# Reading a minibinder interface on a DUF2267 protein

The starting design is a helical minibinder of 89 residues that lays its fifth helix across a largely nonpolar patch on a DUF2267 domain-containing protein from Hyphomicrobiales, with its second helix alongside. Every structure here is computed, and every statement about binding rests on a prediction, with nothing measured.

Target sequence: MNEIISRIAAAAGISEETALEAVTIILNFLKKDGPQEEVDKVIAAMPGAENLVSAEERGGGMLGNMLGGAMGAMGALNKLTSAGLDMGEIQTVTRELVKVAREHAGDEIVDKVIDGIPGLGQIV

Starting binder: SDEEERKALAKEIIRRIRRIFKKVKSKELKAYAEQAVEVVEKAAEKNLKGAKKALRVVKSFEKSKKARKSPSALAFFLIRLKIALSQKN

A model of the two together, with the target as the first chain:
């Protein structure tokens, strides 16, 4: 996971601390709103990624679950901007994380994750 | 002039955003759409390239009837629009 975070931080021009926070937010969004089996496979394939998703989103907000993926995406965006990322940095972190995920879990599983969240493909 | 072109692009982008969200029932999504309108207005004052890219994003999104009915796709459309308006290309 340290190597993955360093790579993403370098790609986006942000600190490793900010990159770790951003990746944590994105993985928890995927865990909550993505296709469960495929997301779990991606997380299992990336060393240390499991530790990031267990900390914040296990309980999930009851209201968030009722509102579905649209509010999850906007909530994740709000968390990312609150963490200090601008829109360009958010796009770069997301694209680089997808690239890392493809390298570790393979294109088929990652494609299923992206396809399982209507609209995610617009930003990757 | 560049100022006139930027203003025309902004008006066209805003008109299309509001049309896309006209029948959307979610108050939260409509509020996010209006936040995107404010971003378009501000970007049009200084970023012709961003405004041109944003219009292409809007036109591309309008082509999909499925995406326009999907709350998730609508949310990601707004995110992509904000990215386009913030980029220097």

On helix 5, binder F76 sits among target F29, A73, I117, G119, L120 and I123. Binder A75, I79, K82 and I83 cover the adjoining surface from target A70 to Q91, while binder S72, A73 and R80 meet target P118 and Q122. From helix 2, binder E28, L29 and Y32 surround target M71.

Mutations always refer to the binder. Each variant is built on and compared with the template, meaning the best design so far.

## 1. E28D+F76Y+I79A+R80Q

Relative to the template, E28D+F76Y+I79A+R80Q makes the predicted interaction much weaker. No reliable complex emerges, so only the old contacts can guide us. F76Y puts a hydroxyl into a nonpolar pocket, and I79A removes most of the side chain covering target A73, M74 and L77. Both look costly, but neither can be separated from the changes beside target M71 and Q122. The starting design remains the template.

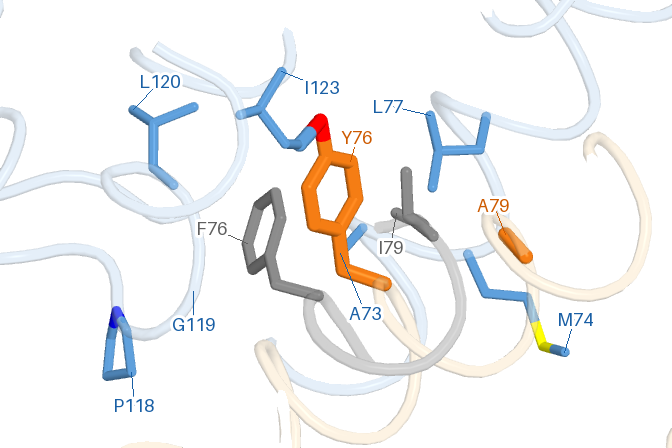
F76Y and I79A near target A73, M74, L77, L120 and I123, with old side chains gray, new ones orange and target residues blue. The close-ups each come from a single predicted structure, whose polar contacts are dashed; the discussion ignores those that don't recur across predictions.

## 2. R80Q

With R80Q alone, recognition of the target is expected to improve. The arginine lay against target Q122, whereas the glutamine rests on I123. Binder I79 also reaches target I123, and binder A73 settles against target P118 while giving up its backbone hydrogen bond to Q122. A shorter, uncharged side chain may let the helix seat more comfortably here. R80Q joins the template.

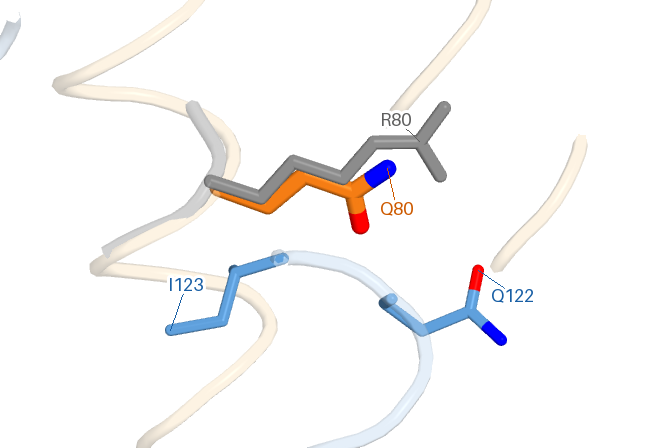
R80Q beside target Q122 and I123.

## 3. A44S+V57A+S72T+Q80E

Next to the template, the A44S+V57A+S72T+Q80E variant is predicted to bind far worse, and its placement is uncertain. In the template, S72 hydrogen-bonds to the backbone of target P118 and Q80 touches target I123. A44 and V57 have no lasting contact with the target, but making one polar and shrinking the other could loosen the binder's own fold. The cause is unresolved, and none of these mutations is kept.

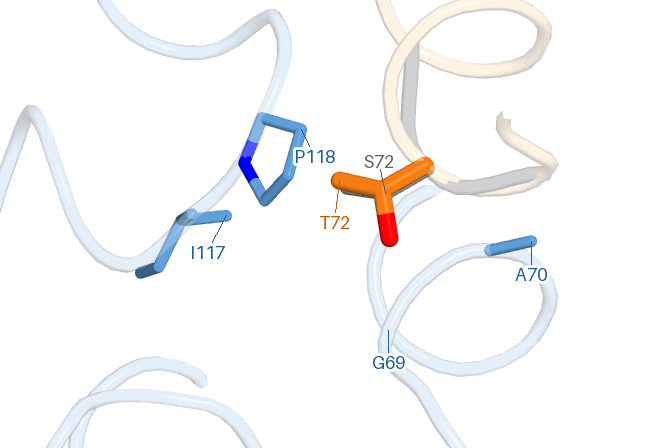
S72T near target G69, A70, I117 and P118, with the variant superimposed on the earlier design's pose.

## 4. P71I+A75R+F76Y+I83Q

P71I+A75R+F76Y+I83Q likely disfavors complex formation strongly, and no dependable binding arrangement is found. Binder P71 only grazed target A70, but the other positions are central. A75R puts a long, charged chain where a methyl group met target A70 and M74. F76Y adds polarity to the pocket, and I83Q does the same beside target M87 and I123. Any of these could spoil the nonpolar fit, and the template stays.

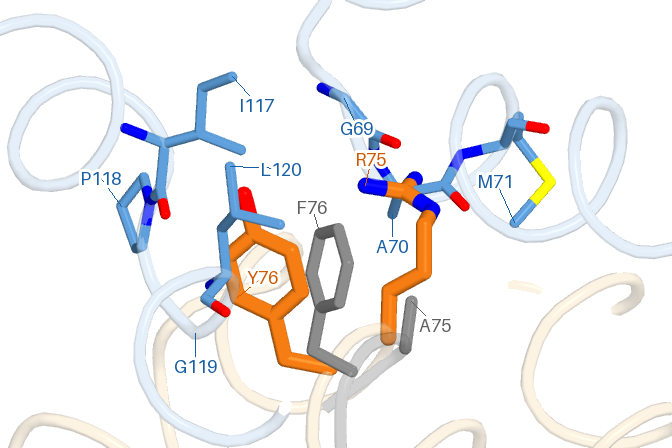
F76Y and A75R near target A70, M71, I117 and L120, with the variant superimposed on the earlier design's pose.

## 5. V39Y+K82M

When you put V39Y+K82M into the binder, predicted affinity falls sharply. Locally, the changes look attractive: Y39 reaches target M87, which the valine did not, and M82 adds target M74 to the lysine's M87 contact. Elsewhere, though, binder A73, I79 and Q80 lose touch with target P118, L77 and I123, respectively. The new contacts may come at the expense of how helix 5 sits. The pair is dropped.

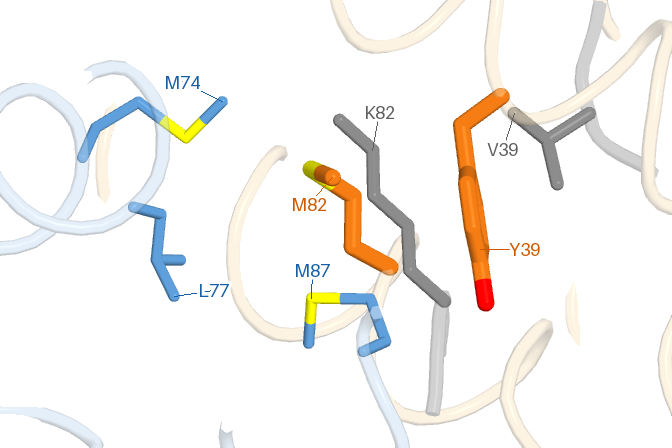
K82M and V39Y with target M74, L77 and M87.

## 6. Y32F+I83V

Y32F+I83V makes the modelled interaction much weaker than the template's, leaving no trustworthy complex. Y32 lay against target M71 and M74 and hydrogen-bonded to N78, a bond phenylalanine cannot make. Valine has one carbon fewer than I83 to offer target M87, Q91 and I123. Such conservative changes suggest that at least one site needs a close fit, though we cannot tell which. Neither is kept.

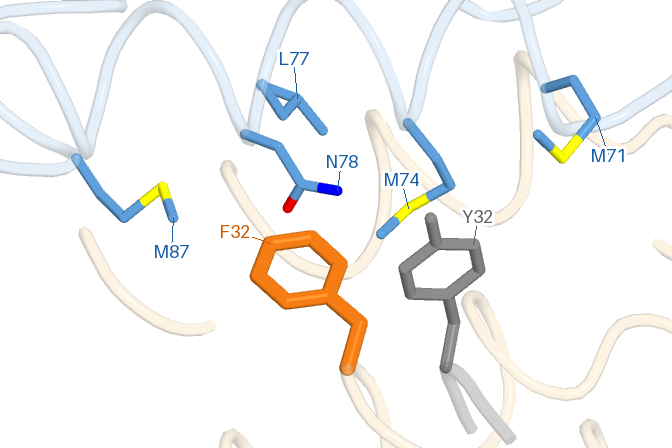
Y32F near target M71, M74, L77, N78 and M87.

## 7. V39Y

With V39Y by itself, predicted recognition deteriorates badly, and the binder has no well-defined position on the target. The valine made no lasting target contact, so no direct interaction of its own is being sacrificed. Perhaps the bulky ring disturbs how helix 2 fits against the rest of the binder. V39 stays.

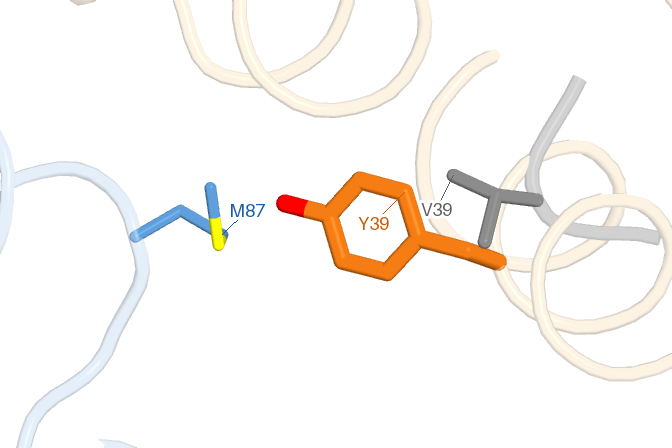
V39Y near target M87.

## 8. K25P+E38R+S60R+S72T

The K25P+E38R+S60R+S72T variant is predicted to bind better than the template. Of these positions, only 72 steadily touches the target. Serine hydrogen-bonded to the backbone of target P118. Threonine still rests against P118, but also meets G69 and hydrogen-bonds to the backbone of A70.

A hydroxyl with a neighboring methyl seems well suited to bridging these two stretches of the target. Still, the proline could stiffen its loop, and the arginines change the binder's charge, so S72T cannot take sole credit. All four enter the template.

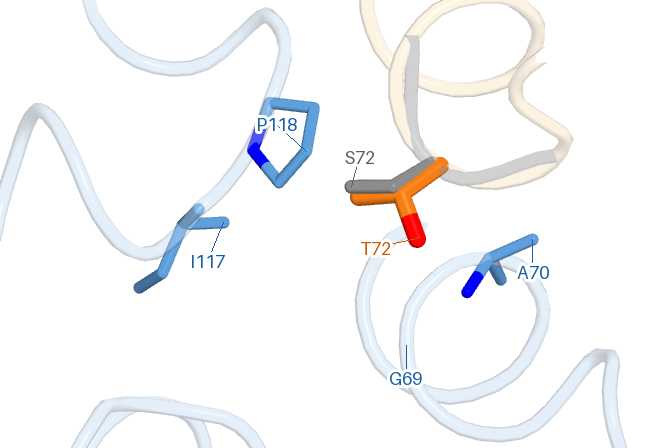
S72T among target G69, A70, I117 and P118.

## 9. K82M

K82M likely disfavors complex formation, and by a wide margin. Methionine touches target M74 and L77 as well as M87, and the binder shifts. Binder Y32 gains contact and a backbone hydrogen bond with target G75, and binder Q35 meets target N78. Meanwhile, binder T72 loses target G69, P118 and its hydrogen bond to A70.

Lysine may suit this edge because its carbon chain can lie on target M87 while its charged tip stays in water. K82 is retained.

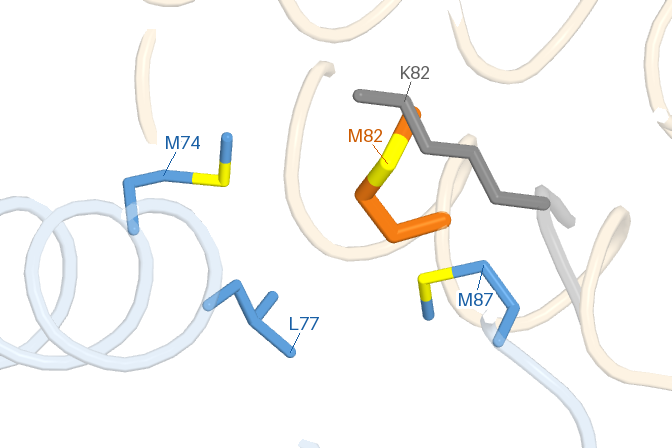
K82M with target M74, L77 and M87.

## 10. A31G+V39Y

Put A31G+V39Y into the binder and computed affinity drops steeply. Neither position holds a target contact before or after. However, binder A73 loses its backbone hydrogen bond to target P118, and binder Q80 leaves target I123. The effect appears indirect: glycine tends to destabilize helices, and V39Y has already fared poorly alone. The template is unchanged.

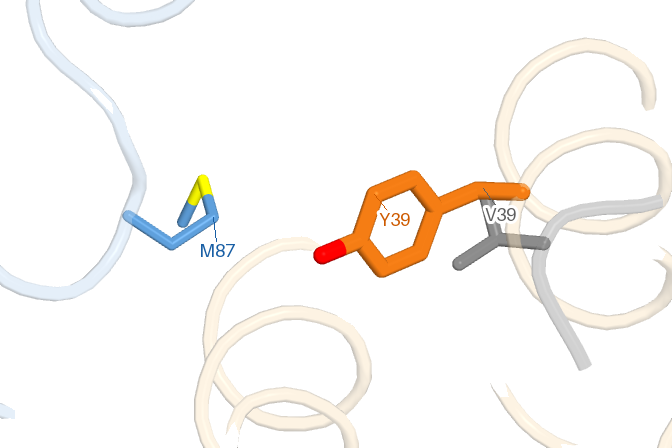
V39Y and target M87.

## 11. A8R+K82M

Relative to the template, A8R+K82M makes the predicted interaction far weaker. Position 8, on helix 1, stays clear of the target. M82 again extends from target M87 to M74 and L77, this time with no evident losses elsewhere, so the contacts do not explain the drop. K82M is the likelier cause given its result alone, and the shift seen then cannot be the whole story. The pair is not kept.

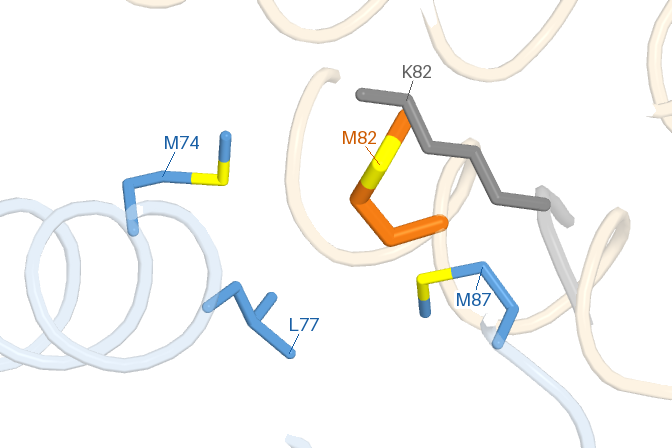
K82M beside target M74, L77 and M87.

## 12. S26K+E28R+L29V+Y32D

With S26K+E28R+L29V+Y32D, recognition is expected to deteriorate severely, and no credible complex forms in the prediction. In the template, S26 touches target L67, while E28, L29 and Y32 enclose target M71. The mutations add positive charge, shorten the leucine and replace the aromatic ring with a small acid. That plausibly strips away the methionine's nonpolar cover, along with the tyrosine's bond to target N78. The template stands.

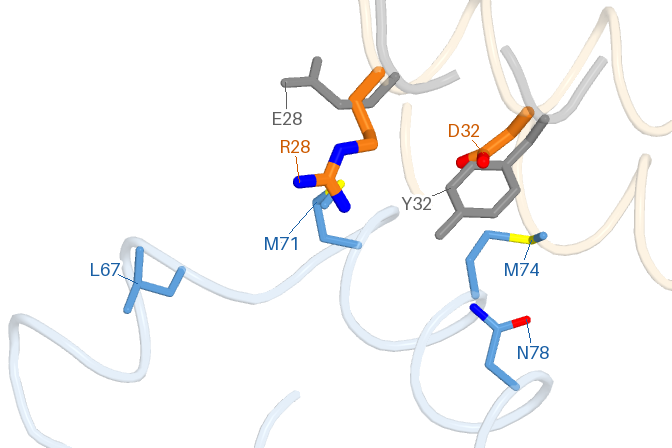
Y32D and E28R near target L67, M71, M74 and N78.

## 13. V39Y

Next to the current template, the V39Y variant is again predicted to bind far worse. This time a complex is modelled, but the tyrosine finds no steady partner on the target, and binder A73 loses its backbone hydrogen bond to target P118. That loss need not explain so large a drop, but it fits an indirect disturbance of the binder. Valine stays.

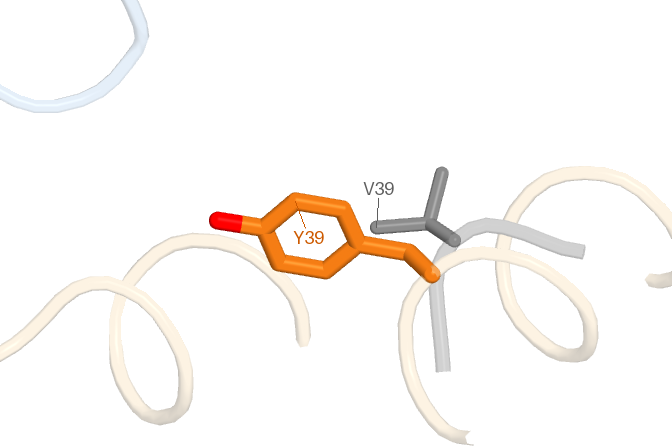
V39Y, with no target residue near enough to be drawn.

## 14. A67M

A67M likely leaves complex formation about the same. The alanine, on helix 4, had no lasting target contact, and the methionine just brushes target P118 and G119. Such a glancing touch probably buries too little surface to matter. The template keeps its alanine.

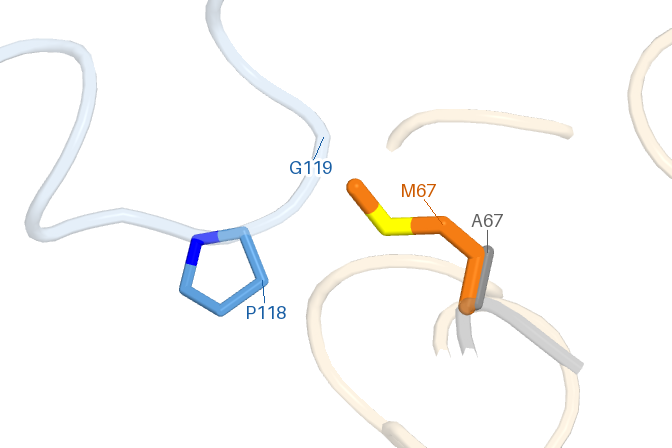
A67M beside target P118 and G119.

## 15. L29Y+Y32F+F76Y+I79A

When you introduce L29Y+Y32F+F76Y+I79A, predicted affinity falls a long way, and the docking becomes unreliable. L29Y adds bulk at target A70 and M71, and Y32F removes the hydroxyl that bonded to target N78. F76Y again makes the pocket residue more polar, while I79A cuts back the contact with target A73, M74, L77 and I123. Both binding helices are altered, so blame cannot be assigned, and nothing is carried forward.

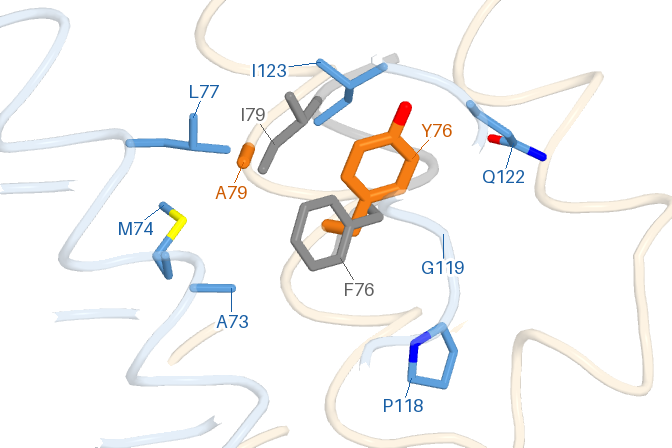
F76Y and I79A near target A73, M74, L77, P118 and I123.

## 16. A8R+Q80E

Relative to the template, A8R+Q80E makes the predicted interaction stronger. R8 remains away from the target. E80 keeps the glutamine's contact with target I123 and adds Q122. Binder R60 now also lies against target Q122 and hydrogen-bonds to it, although binder A73 loses its backbone bond to target P118.

The glutamate may help position R60 through charge attraction, though a contribution from A8R cannot be excluded. Both mutations join the template. Since S72T and Q80E now both belong to improved designs, A44S and V57A become the stronger suspects in variant 3.

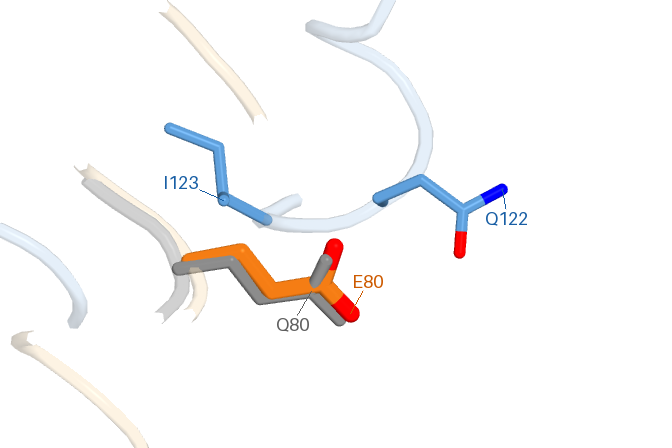
Q80E beside target Q122 and I123.

## 17. A73T+I83N

With A73T+I83N, predicted recognition deteriorates greatly, and no convincing placement is found. Binder A73 sat close against target P118, where a branched threonine may not fit. I83 covered target M87, Q91 and I123, and the smaller, polar asparagine is a poor substitute for that nonpolar surface. Either could be responsible, and neither is adopted.

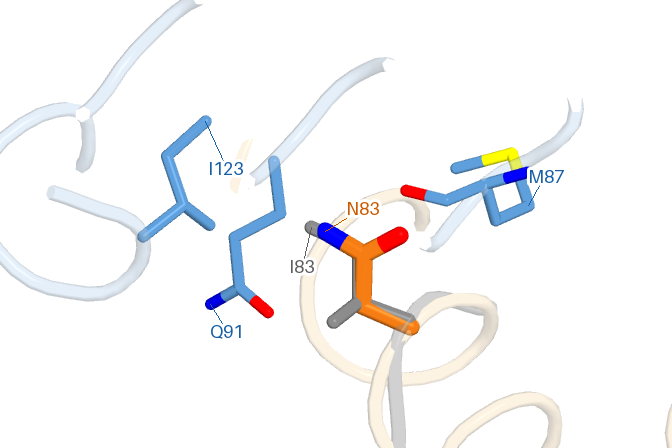
I83N near target M87, Q91 and I123, with the variant superimposed on the earlier design's pose.

## The best design and what the target wants

The best design is variant 16, which differs from the start by A8R+K25P+E38R+S60R+S72T+R80E. It is predicted to bind far better than the starting design, with a confidently modelled interface.

Final binder: SDEEERKRLAKEIIRRIRRIFKKVPSKELKAYAEQAVRVVEKAAEKNLKGAKKALRVVKRFEKSKKARKSPTALAFFLIELKIALSQKN

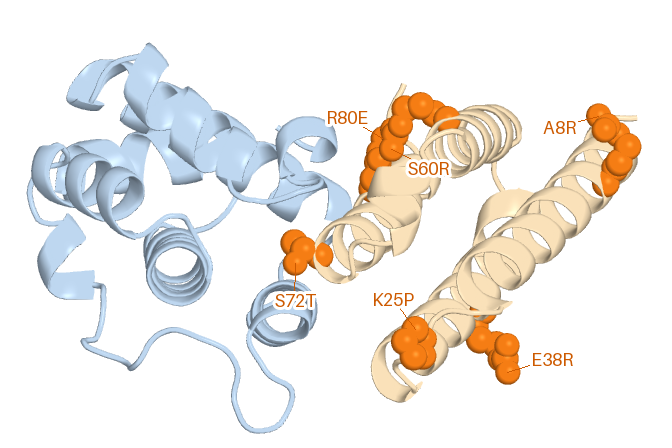
The whole final complex, with the target pale blue, the binder pale orange and side chains that differ from the start as orange spheres.

The predictions favor a nonpolar center on helix 5: binder F76 in the pocket around target F29, I117, L120 and I123, isoleucines at binder 79 and 83 spanning target M74 to Q91, and small alanines at binder 73 and 75. On helix 2, they favor keeping L29 and Y32 against target M71, with the tyrosine hydroxyl available to target N78. These positions were only changed in combinations, so their individual importance is inferred.

The predicted gains come with polar side chains at the rim. Glutamine beats arginine at binder 80, and the best design pairs E80 with R60 around target Q122. It also has T72 bridging target G69 and P118 while bonding to the backbone of A70.

The predictions argue against shrinking the central side chains or making them more polar, and most directly against V39Y and K82M, each of which fares much worse on its own. Extra nonpolar contact near target M87 does not by itself make a better design.